# Designing a minibinder for the Upf1 CH-rich domain

The target is the CH-rich domain of the ATP-dependent helicase NAM7 (Upf1) from Saccharomyces cerevisiae.

Target sequence: SPSASDNSCAYCGIDSAKCVIKCNSCKKWFCNTKNGTSSSHIVNHLVLSHHNVVSLHPDSDLGDTVLECYNCGRKNVFLLGFVSAKSEAVVVLLCRIPCAQTKNANWDTDQWQPLIEDRQLLSWVAEQPTEEEKLKARLITPSQISKLEAKWRSN

Starting binder: QLEGYELIVVRVTRKNSNGRRVSASLILVLPEDITEEDIEEIVEELSDIFEEEVIRAIRRAYRRYRRRRRRR

This is the structural model for those sequences.
Amino acid sequence: SPSASDNSCAYCGIDSAKCVIKCNSCKKWFCNTKNGTSSSHIVNHLVLSHHNVVSLHPDSDLGDTVLECYNCGRKNVFLLGFVSAKSEAVVVLLCRIPCAQTKNANWDTDQWQPLIEDRQLLSWVAEQPTEEEKLKARLITPSQISKLEAKWRSN
Amino acid sequence: QLEGYELIVVRVTRKNSNGRRVSASLILVLPEDITEEDIEEIVEELSDIFEEEVIRAIRRAYRRYRRRRRRR
């Protein structure tokens, strides 16, 4: 069978390439919507599983990219944010500590912003699904999510 | 914001301060209607910020993006 379904959100089934994020620890995909949850599905998964490394979808705007600090290569997405270079034509990802706290002339670290804000990834990193996509998605409750995560952890 | 802009991931291998080779990525943020003259001006500004290896990677990524966009 085709592997396109492997890219669908493990909670709700949304499969839009721009909306789904891969957890590199367990290889499952999760969308960036809060449908039925207080955090987006990808953030909710990362918190419950204690995972923190993610990749973007090959067909998304940023392509098959592992989110990581430009300076030190750290991949913990909860520590990552971004700054613009002085030209504003370049954005680099930097971990909050130490790389965003280290002064240098290349970028304005005073403008550092985290990639995860309001319990979801920033929309330019991972889009929100459309209302039509949300209507087609499987409804899932926090209790159901907790059971799924517990089941996955016991394997 | 990001409407009217293209985001291009530039992947590069560079040496860090310890002399070790590391992979790095940066995101090039360009207006959709940027000209060749504009990109050269931006690259010149970036040359004051980034090492030569990074600048070469930026040029390579931009050329690849232009071919894909024009050819589709």

All structures and binding effects described here are computed, not measured.

## The binder's strands and helix

Round 1. What comes of changing the binder's R to F at position 11, L to I at 26 and E to R at 45? R11 hydrogen-bonds to target D64 and T65, L26 rests against target Y70 and V90, and E45 grazes target S87.

Prediction: The variant scores far below the start, which remains the current lead. R45 gains a salt bridge to target E88, but F11 only leans on target T65. Losing those hydrogen bonds may contribute.

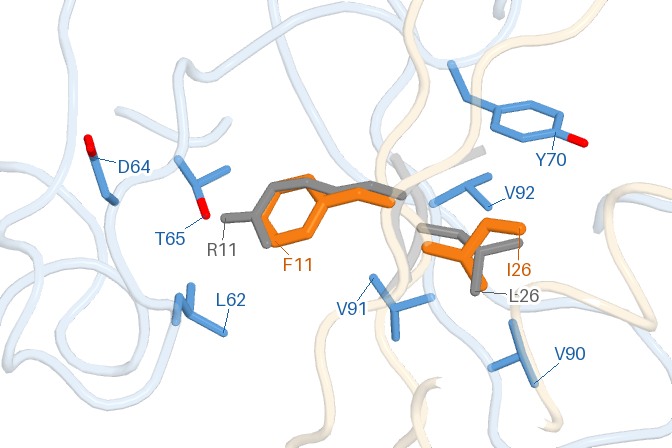
L to I at 26 and R to F at 11 (old side chains gray, new orange), near target T65 and Y70 (blue). The close-ups each come from a single predicted structure, whose polar contacts are dashed; the text follows the consensus of the predictions, so the two can differ.

Round 2. What about S to T at positions 23 and 25, with A to G at 24? Both serines brush target E68, while A24 touches target Y70.

Prediction: This design is predicted to bind more tightly and becomes the current lead. T23 contacts target E68, and T25 pairs its backbone with target E68 and L93. Threonine's preference for strands may help, though the three edits share the credit.

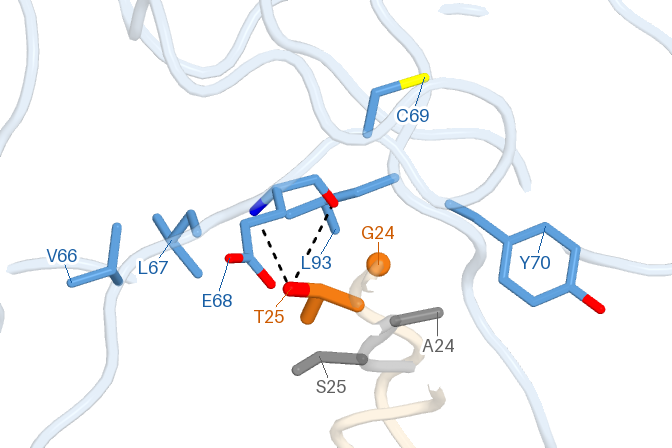
S to T at 25 and A to G at 24, beside target E68, Y70 and L93.

Round 3. How do I to W at position 42 and I to D at 49 fare? I42 skims target A89, and I49 lies against target K86, S87 and N106.

Prediction: They are predicted to destabilize the complex greatly. W42 reaches target V90, and D49 forms a salt bridge with target K86. Tryptophan's bulk or aspartate's poor fit in a helix could be responsible.

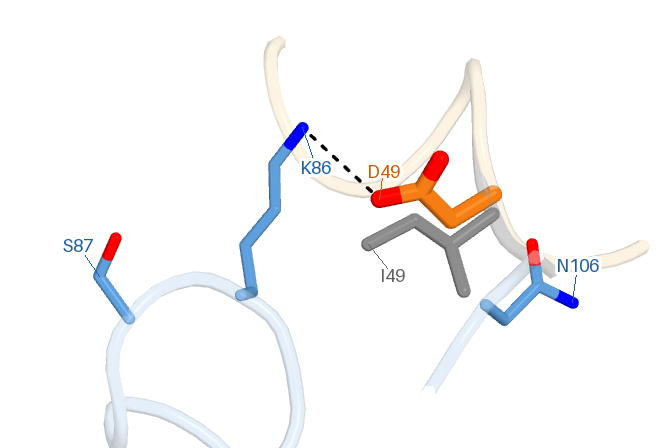
I to D at 49, with target K86, S87 and N106.

Round 4. What follows from R to N at position 11, S to P at 17 and L to V at 26? R11 forms a salt bridge with target E68, S17 has no lasting partner, and L26 meets target Y70, V90 and V92.

Prediction: The design scores level with the current lead, which stays. N11 hydrogen-bonds to target T65, and V26 keeps leucine's partners, so a smaller hydrophobic residue seems sufficient.

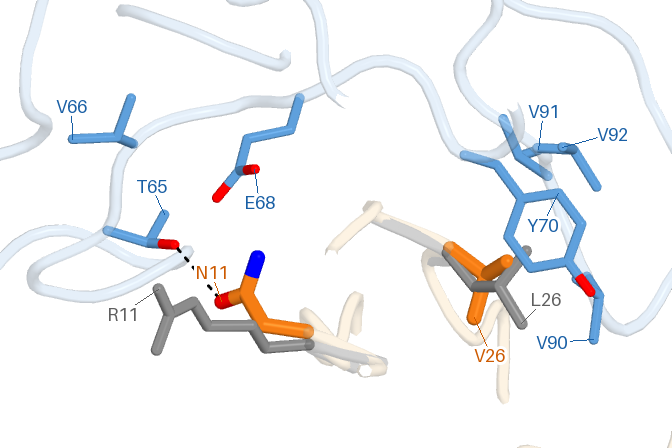
L to V at 26 and R to N at 11, near target T65, Y70 and V92.

Round 5. And T to R at position 25 with E to F at 45? T25 pairs with the backbone of target E68 and L93, and E45 hydrogen-bonds to target S87.

Prediction: The binder is predicted to bind far more weakly. R25 forms a salt bridge with target E68, and F45 lies on target K86 and S87. These may be poor replacements for the lost hydrogen bonds and packing against target L93.

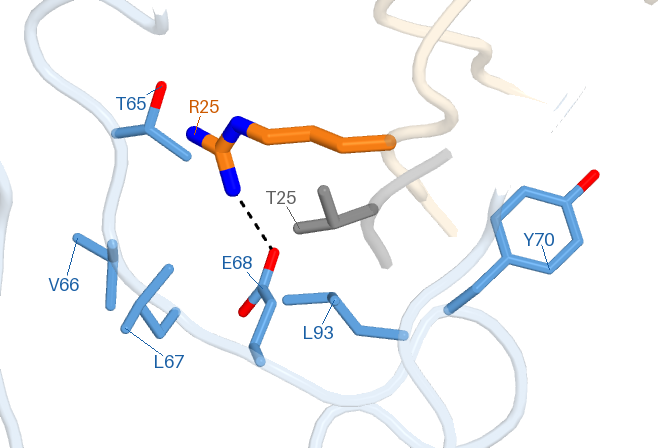
T to R at 25, beside target E68 and L93.

Round 6. What do R to H at position 14 and I to E at 49 do? R14 packs and hydrogen-bonds with target Y70, while I49 contacts target K86, S87 and N106.

Prediction: The pair scores slightly above the current lead and is carried forward. H14 stays on target Y70, E49 hydrogen-bonds to the backbone of target K86 and S87, and binder N16 engages target N71. Either loop may be held better.

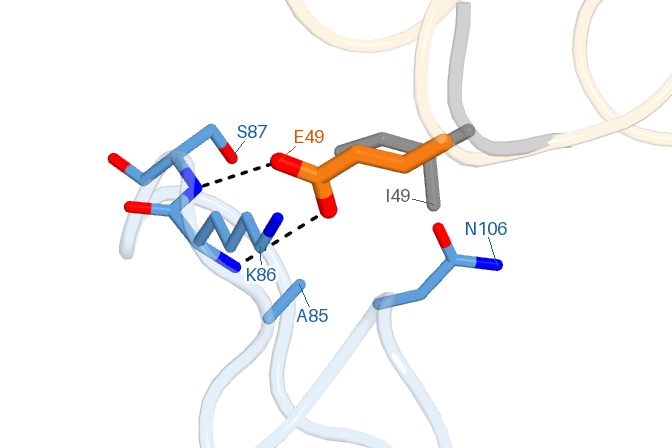
I to E at 49, with target K86, S87 and N106.

## Around target T65 and Y70

Round 7. What happens with V to G at position 9, R to N at 11 and L to V at 26? V9 touches target L62 and T65, R11 pairs with target E68, and L26 meets target Y70, V90 and V92.

Prediction: Predicted binding hardly changes, and the edits are not kept. G9 loses most contact and V26 retains only target Y70, perhaps offset by hydrogen bonds from N11 to target V66 and E68.

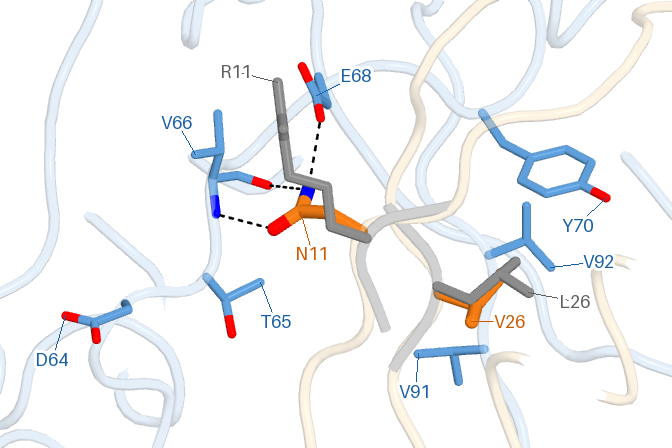
L to V at 26 and R to N at 11, near target V66, E68 and Y70.

Round 8. What if only V to G at position 9 and L to V at 26 are made, starting from those same contacts?

Prediction: This scores about even with the current lead, which stands. V26 holds all of leucine's partners, while G9 scarcely reaches target L62 and T65, suggesting that the side chain there is dispensable.

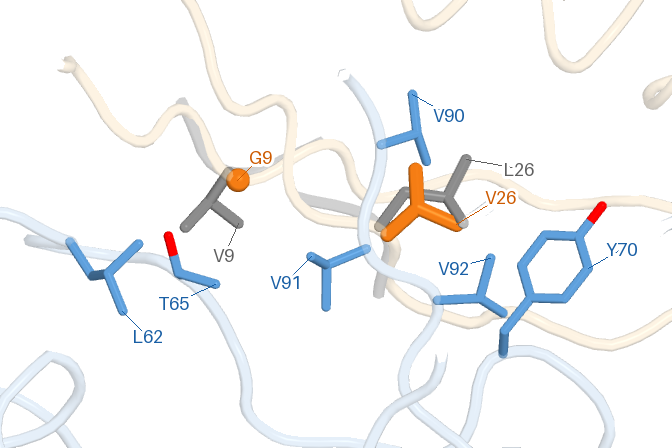
L to V at 26 and V to G at 9, with target L62, T65 and Y70.

Round 9. How about R to N at position 11, V to A at 12 and L to I at 26? R11 pairs with target E68, and both V12 and L26 touch target Y70.

Prediction: Modelled stability is essentially unchanged, so the current lead stays. N11 bonds to target T65, A12 nearly loses contact, and I26 packs as leucine did. Isoleucine alone therefore probably does not explain round 1.

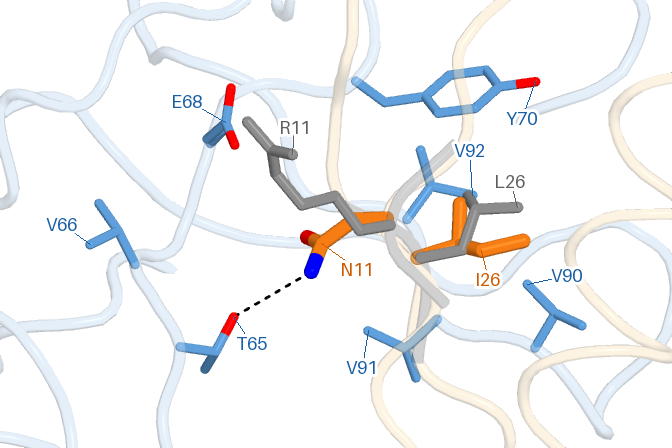
L to I at 26 and R to N at 11, near target T65, E68 and Y70.

Round 10. Where do V to M at position 12 and E to Q at 49 lead? V12 touches target Y70, and E49 hydrogen-bonds to target K86, S87 and N106.

Prediction: The variant roughly ties with the current lead and is set aside. M12 still touches target Y70, and Q49 bonds to target K86 and N106. Negative charge at 49 appears unnecessary.

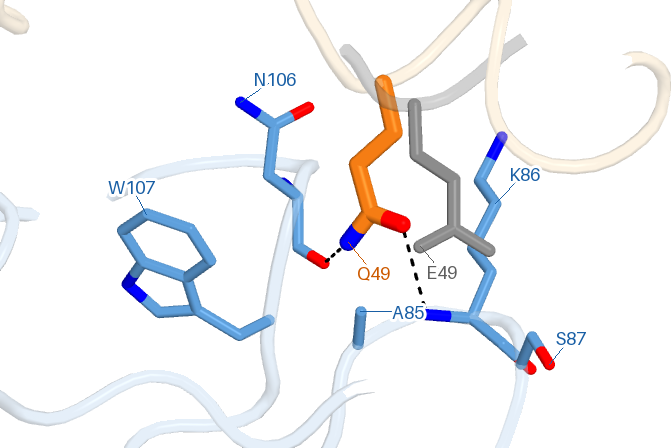
E to Q at 49, among target A85, K86 and N106.

Round 11. What is the effect of L to W at position 26 and D to H at 48? L26 sits among target Y70, V90 and V92, and D48 grazes target N106.

Prediction: The edits are predicted to destabilize the complex severely. W26 extends to target W107 and H48 finds no stable partner, while binder L7, V9 and V12 lose contacts. The large ring may disturb neighboring packing.

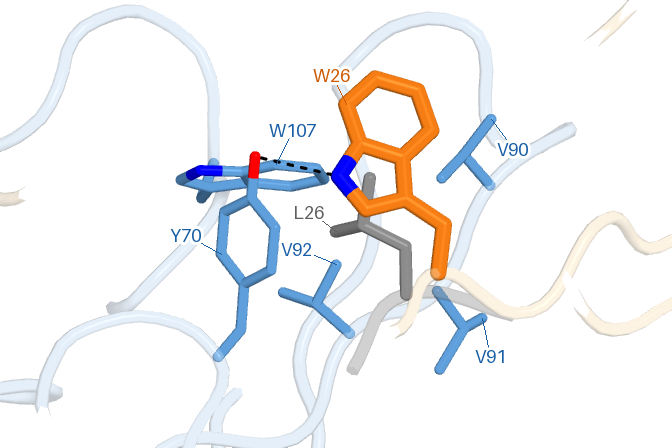
L to W at 26, among target Y70, V90, V92 and W107.

Round 12. What results from V to A at position 9, R to N at 11 and H to R at 14? V9 touches target L62 and T65, R11 pairs with target E68, and H14 holds target Y70.

Prediction: The design scores below the current lead. A9 and R14 keep those partners, N11 makes little contact, and binder N16 loses its bond to target N71. Since edits at 9 and 11 were tolerated earlier, arginine at 14 is the likeliest cause.

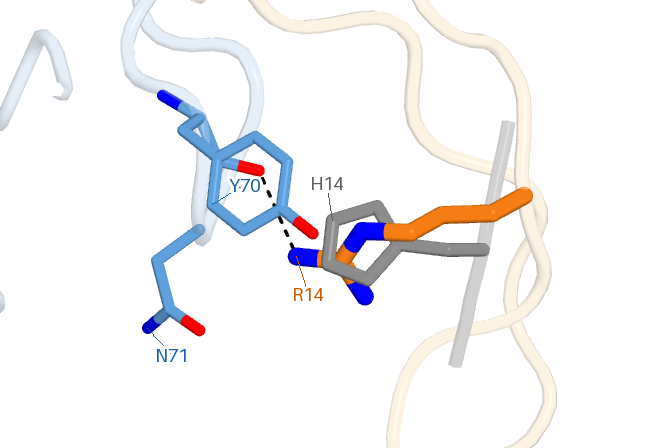
H to R at 14, beside target Y70 and N71.

## The binder's second strand

Round 13. How do T to H at position 25 and E to I at 49 compare? T25 pairs with target E68 and L93, and E49 bonds to target K86, S87 and N106.

Prediction: They score on a par with the current lead, which is retained. H25 preserves the backbone pairing and I49 packs against glutamate's former partners, which may explain the tolerance.

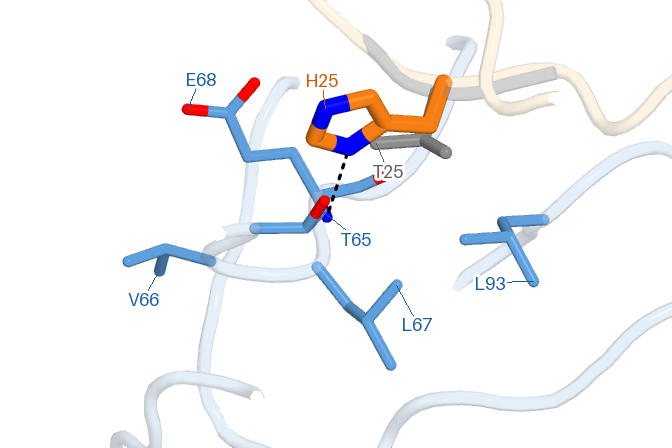
T to H at 25, with target T65, L67, E68 and L93.

Round 14. What about G to L at position 24, T to I at 25 and I to L at 27? G24 skims target E68 through Y70, T25 pairs with target E68 and L93, and I27 engages target L62, V91, L93 and W124.

Prediction: This binder is predicted to bind much more weakly, and it shifts on the target. L24 meets target Y70 and V92, but positions 25 and 27 lose their backbone pairing, suggesting that the strand no longer seats well.

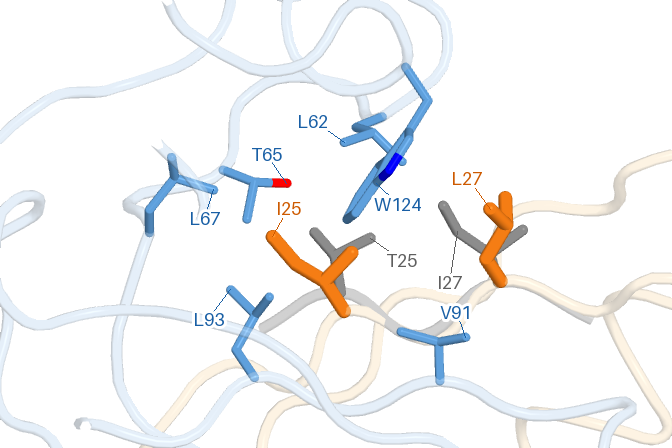
T to I at 25 and I to L at 27, near target V91, L93 and W124, with the old binder overlaid on the new pose.

Round 15. And V to F at position 22, G to F at 24 and T to I at 25? V22 touches target N71 and C72, G24 skims target Y70, and T25 pairs with target E68 and L93.

Prediction: The result scores far below the current lead. F24 contacts target Y70, but F22 and I25 largely disengage. Bulk at 24 may crowd the strand, although isoleucine at 25 is also common to both rounds.

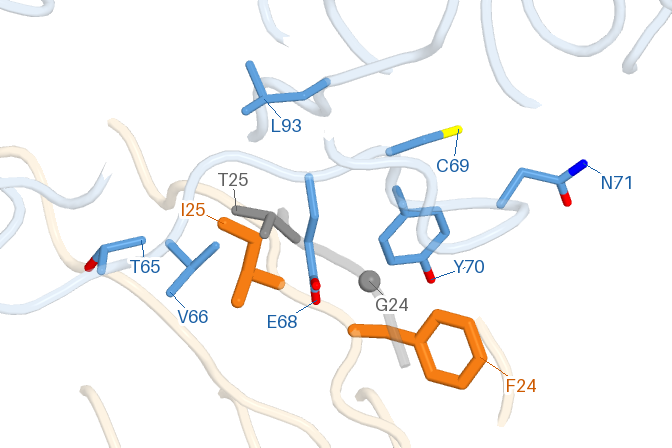
T to I at 25 and G to F at 24, near target E68, Y70 and L93.

## The flanks at target W124 and N71

Round 16. What happens with L to F at position 2, V to G at 9 and L to V at 26? L2 brushes target W124, V9 touches target L62 and T65, and L26 meets target Y70, V90 and V92.

Prediction: The edits are predicted to stabilize the complex slightly, and this becomes the current lead. F2 settles against target V91 and W124. The other two edits were neutral in round 8, so this aromatic packing probably supplies the gain.

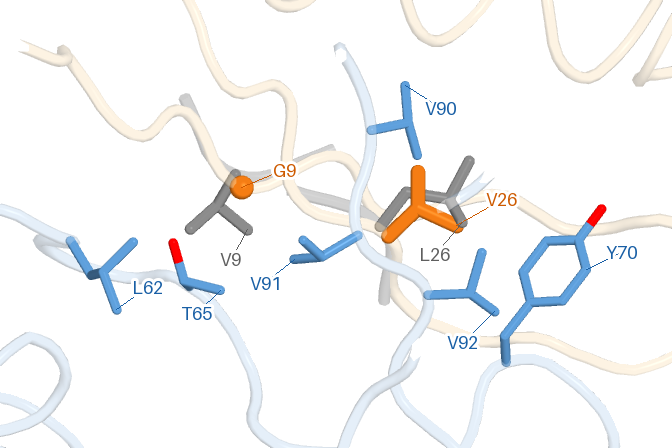
L to V at 26 and V to G at 9, near target T65, Y70 and V92.

Round 17. What do N to L at position 16 and S to T at 17 bring? Both original residues hydrogen-bond to target N71.

Prediction: The variant scores about the same and is not adopted. Neither L16 nor T17 keeps those bonds, implying that they contribute little.

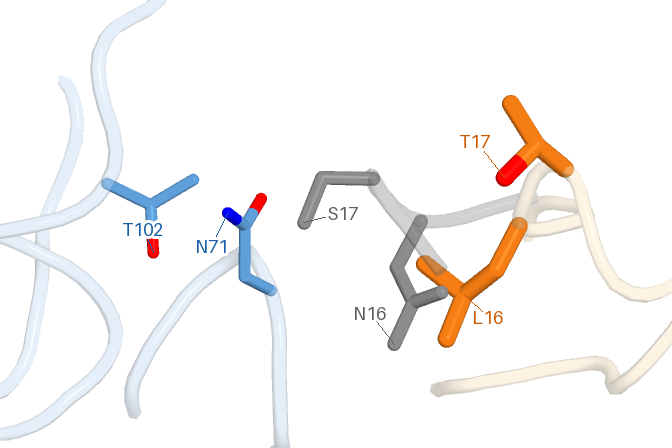
N to L at 16 and S to T at 17, with target N71 and T102.

## The whole interface

The best design comes from round 16 and also carries the edits of rounds 2 and 6. It is predicted to bind far more tightly than the start, with a confidently modelled interface.

Final binder: QFEGYELIGVRVTHKNSNGRRVTGTVILVLPEDITEEDIEEIVEELSDEFEEEVIRAIRRAYRRYRRRRRRR

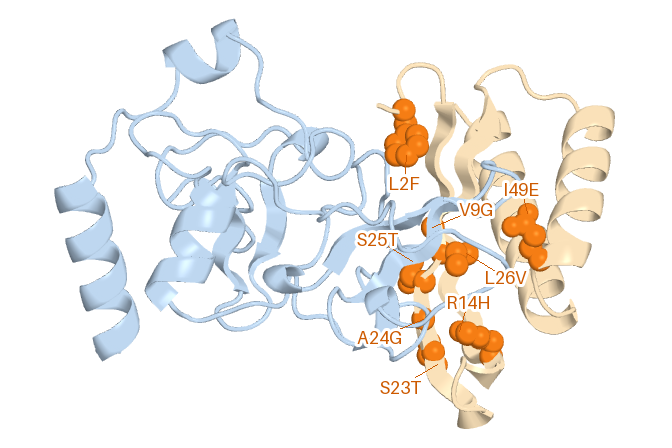
The final complex, with the target pale blue, the binder pale orange and side chains that differ from the start as orange spheres.

The predictions favor a binder strand lying closely along the target, with I27 and V29 bonding to the backbone of target V91 and A89. Hydrophobic side chains surround it: binder V26, L46 and F50 cover the patch of target Y70, V90 and V92, while binder F2, L7 and I27 gather around target W124.

The favored choices are an aromatic residue at position 2, probably histidine at 14, glycine at 24 alongside threonine at 23, threonine or histidine at 25, and a modest aliphatic residue at 26. Positions 9, 12, 16 and 17 are forgiving, 11 accepts R or N, and 49 accepts E, Q or I.

The predictions disfavor designs with bulk at 24, R or I at 25, or tryptophan at 26 or 42, though each was tried only alongside other edits. New salt bridges do not rescue the designs that gain them in rounds 1, 3 and 5, so a close fit appears to matter more than added charge pairs.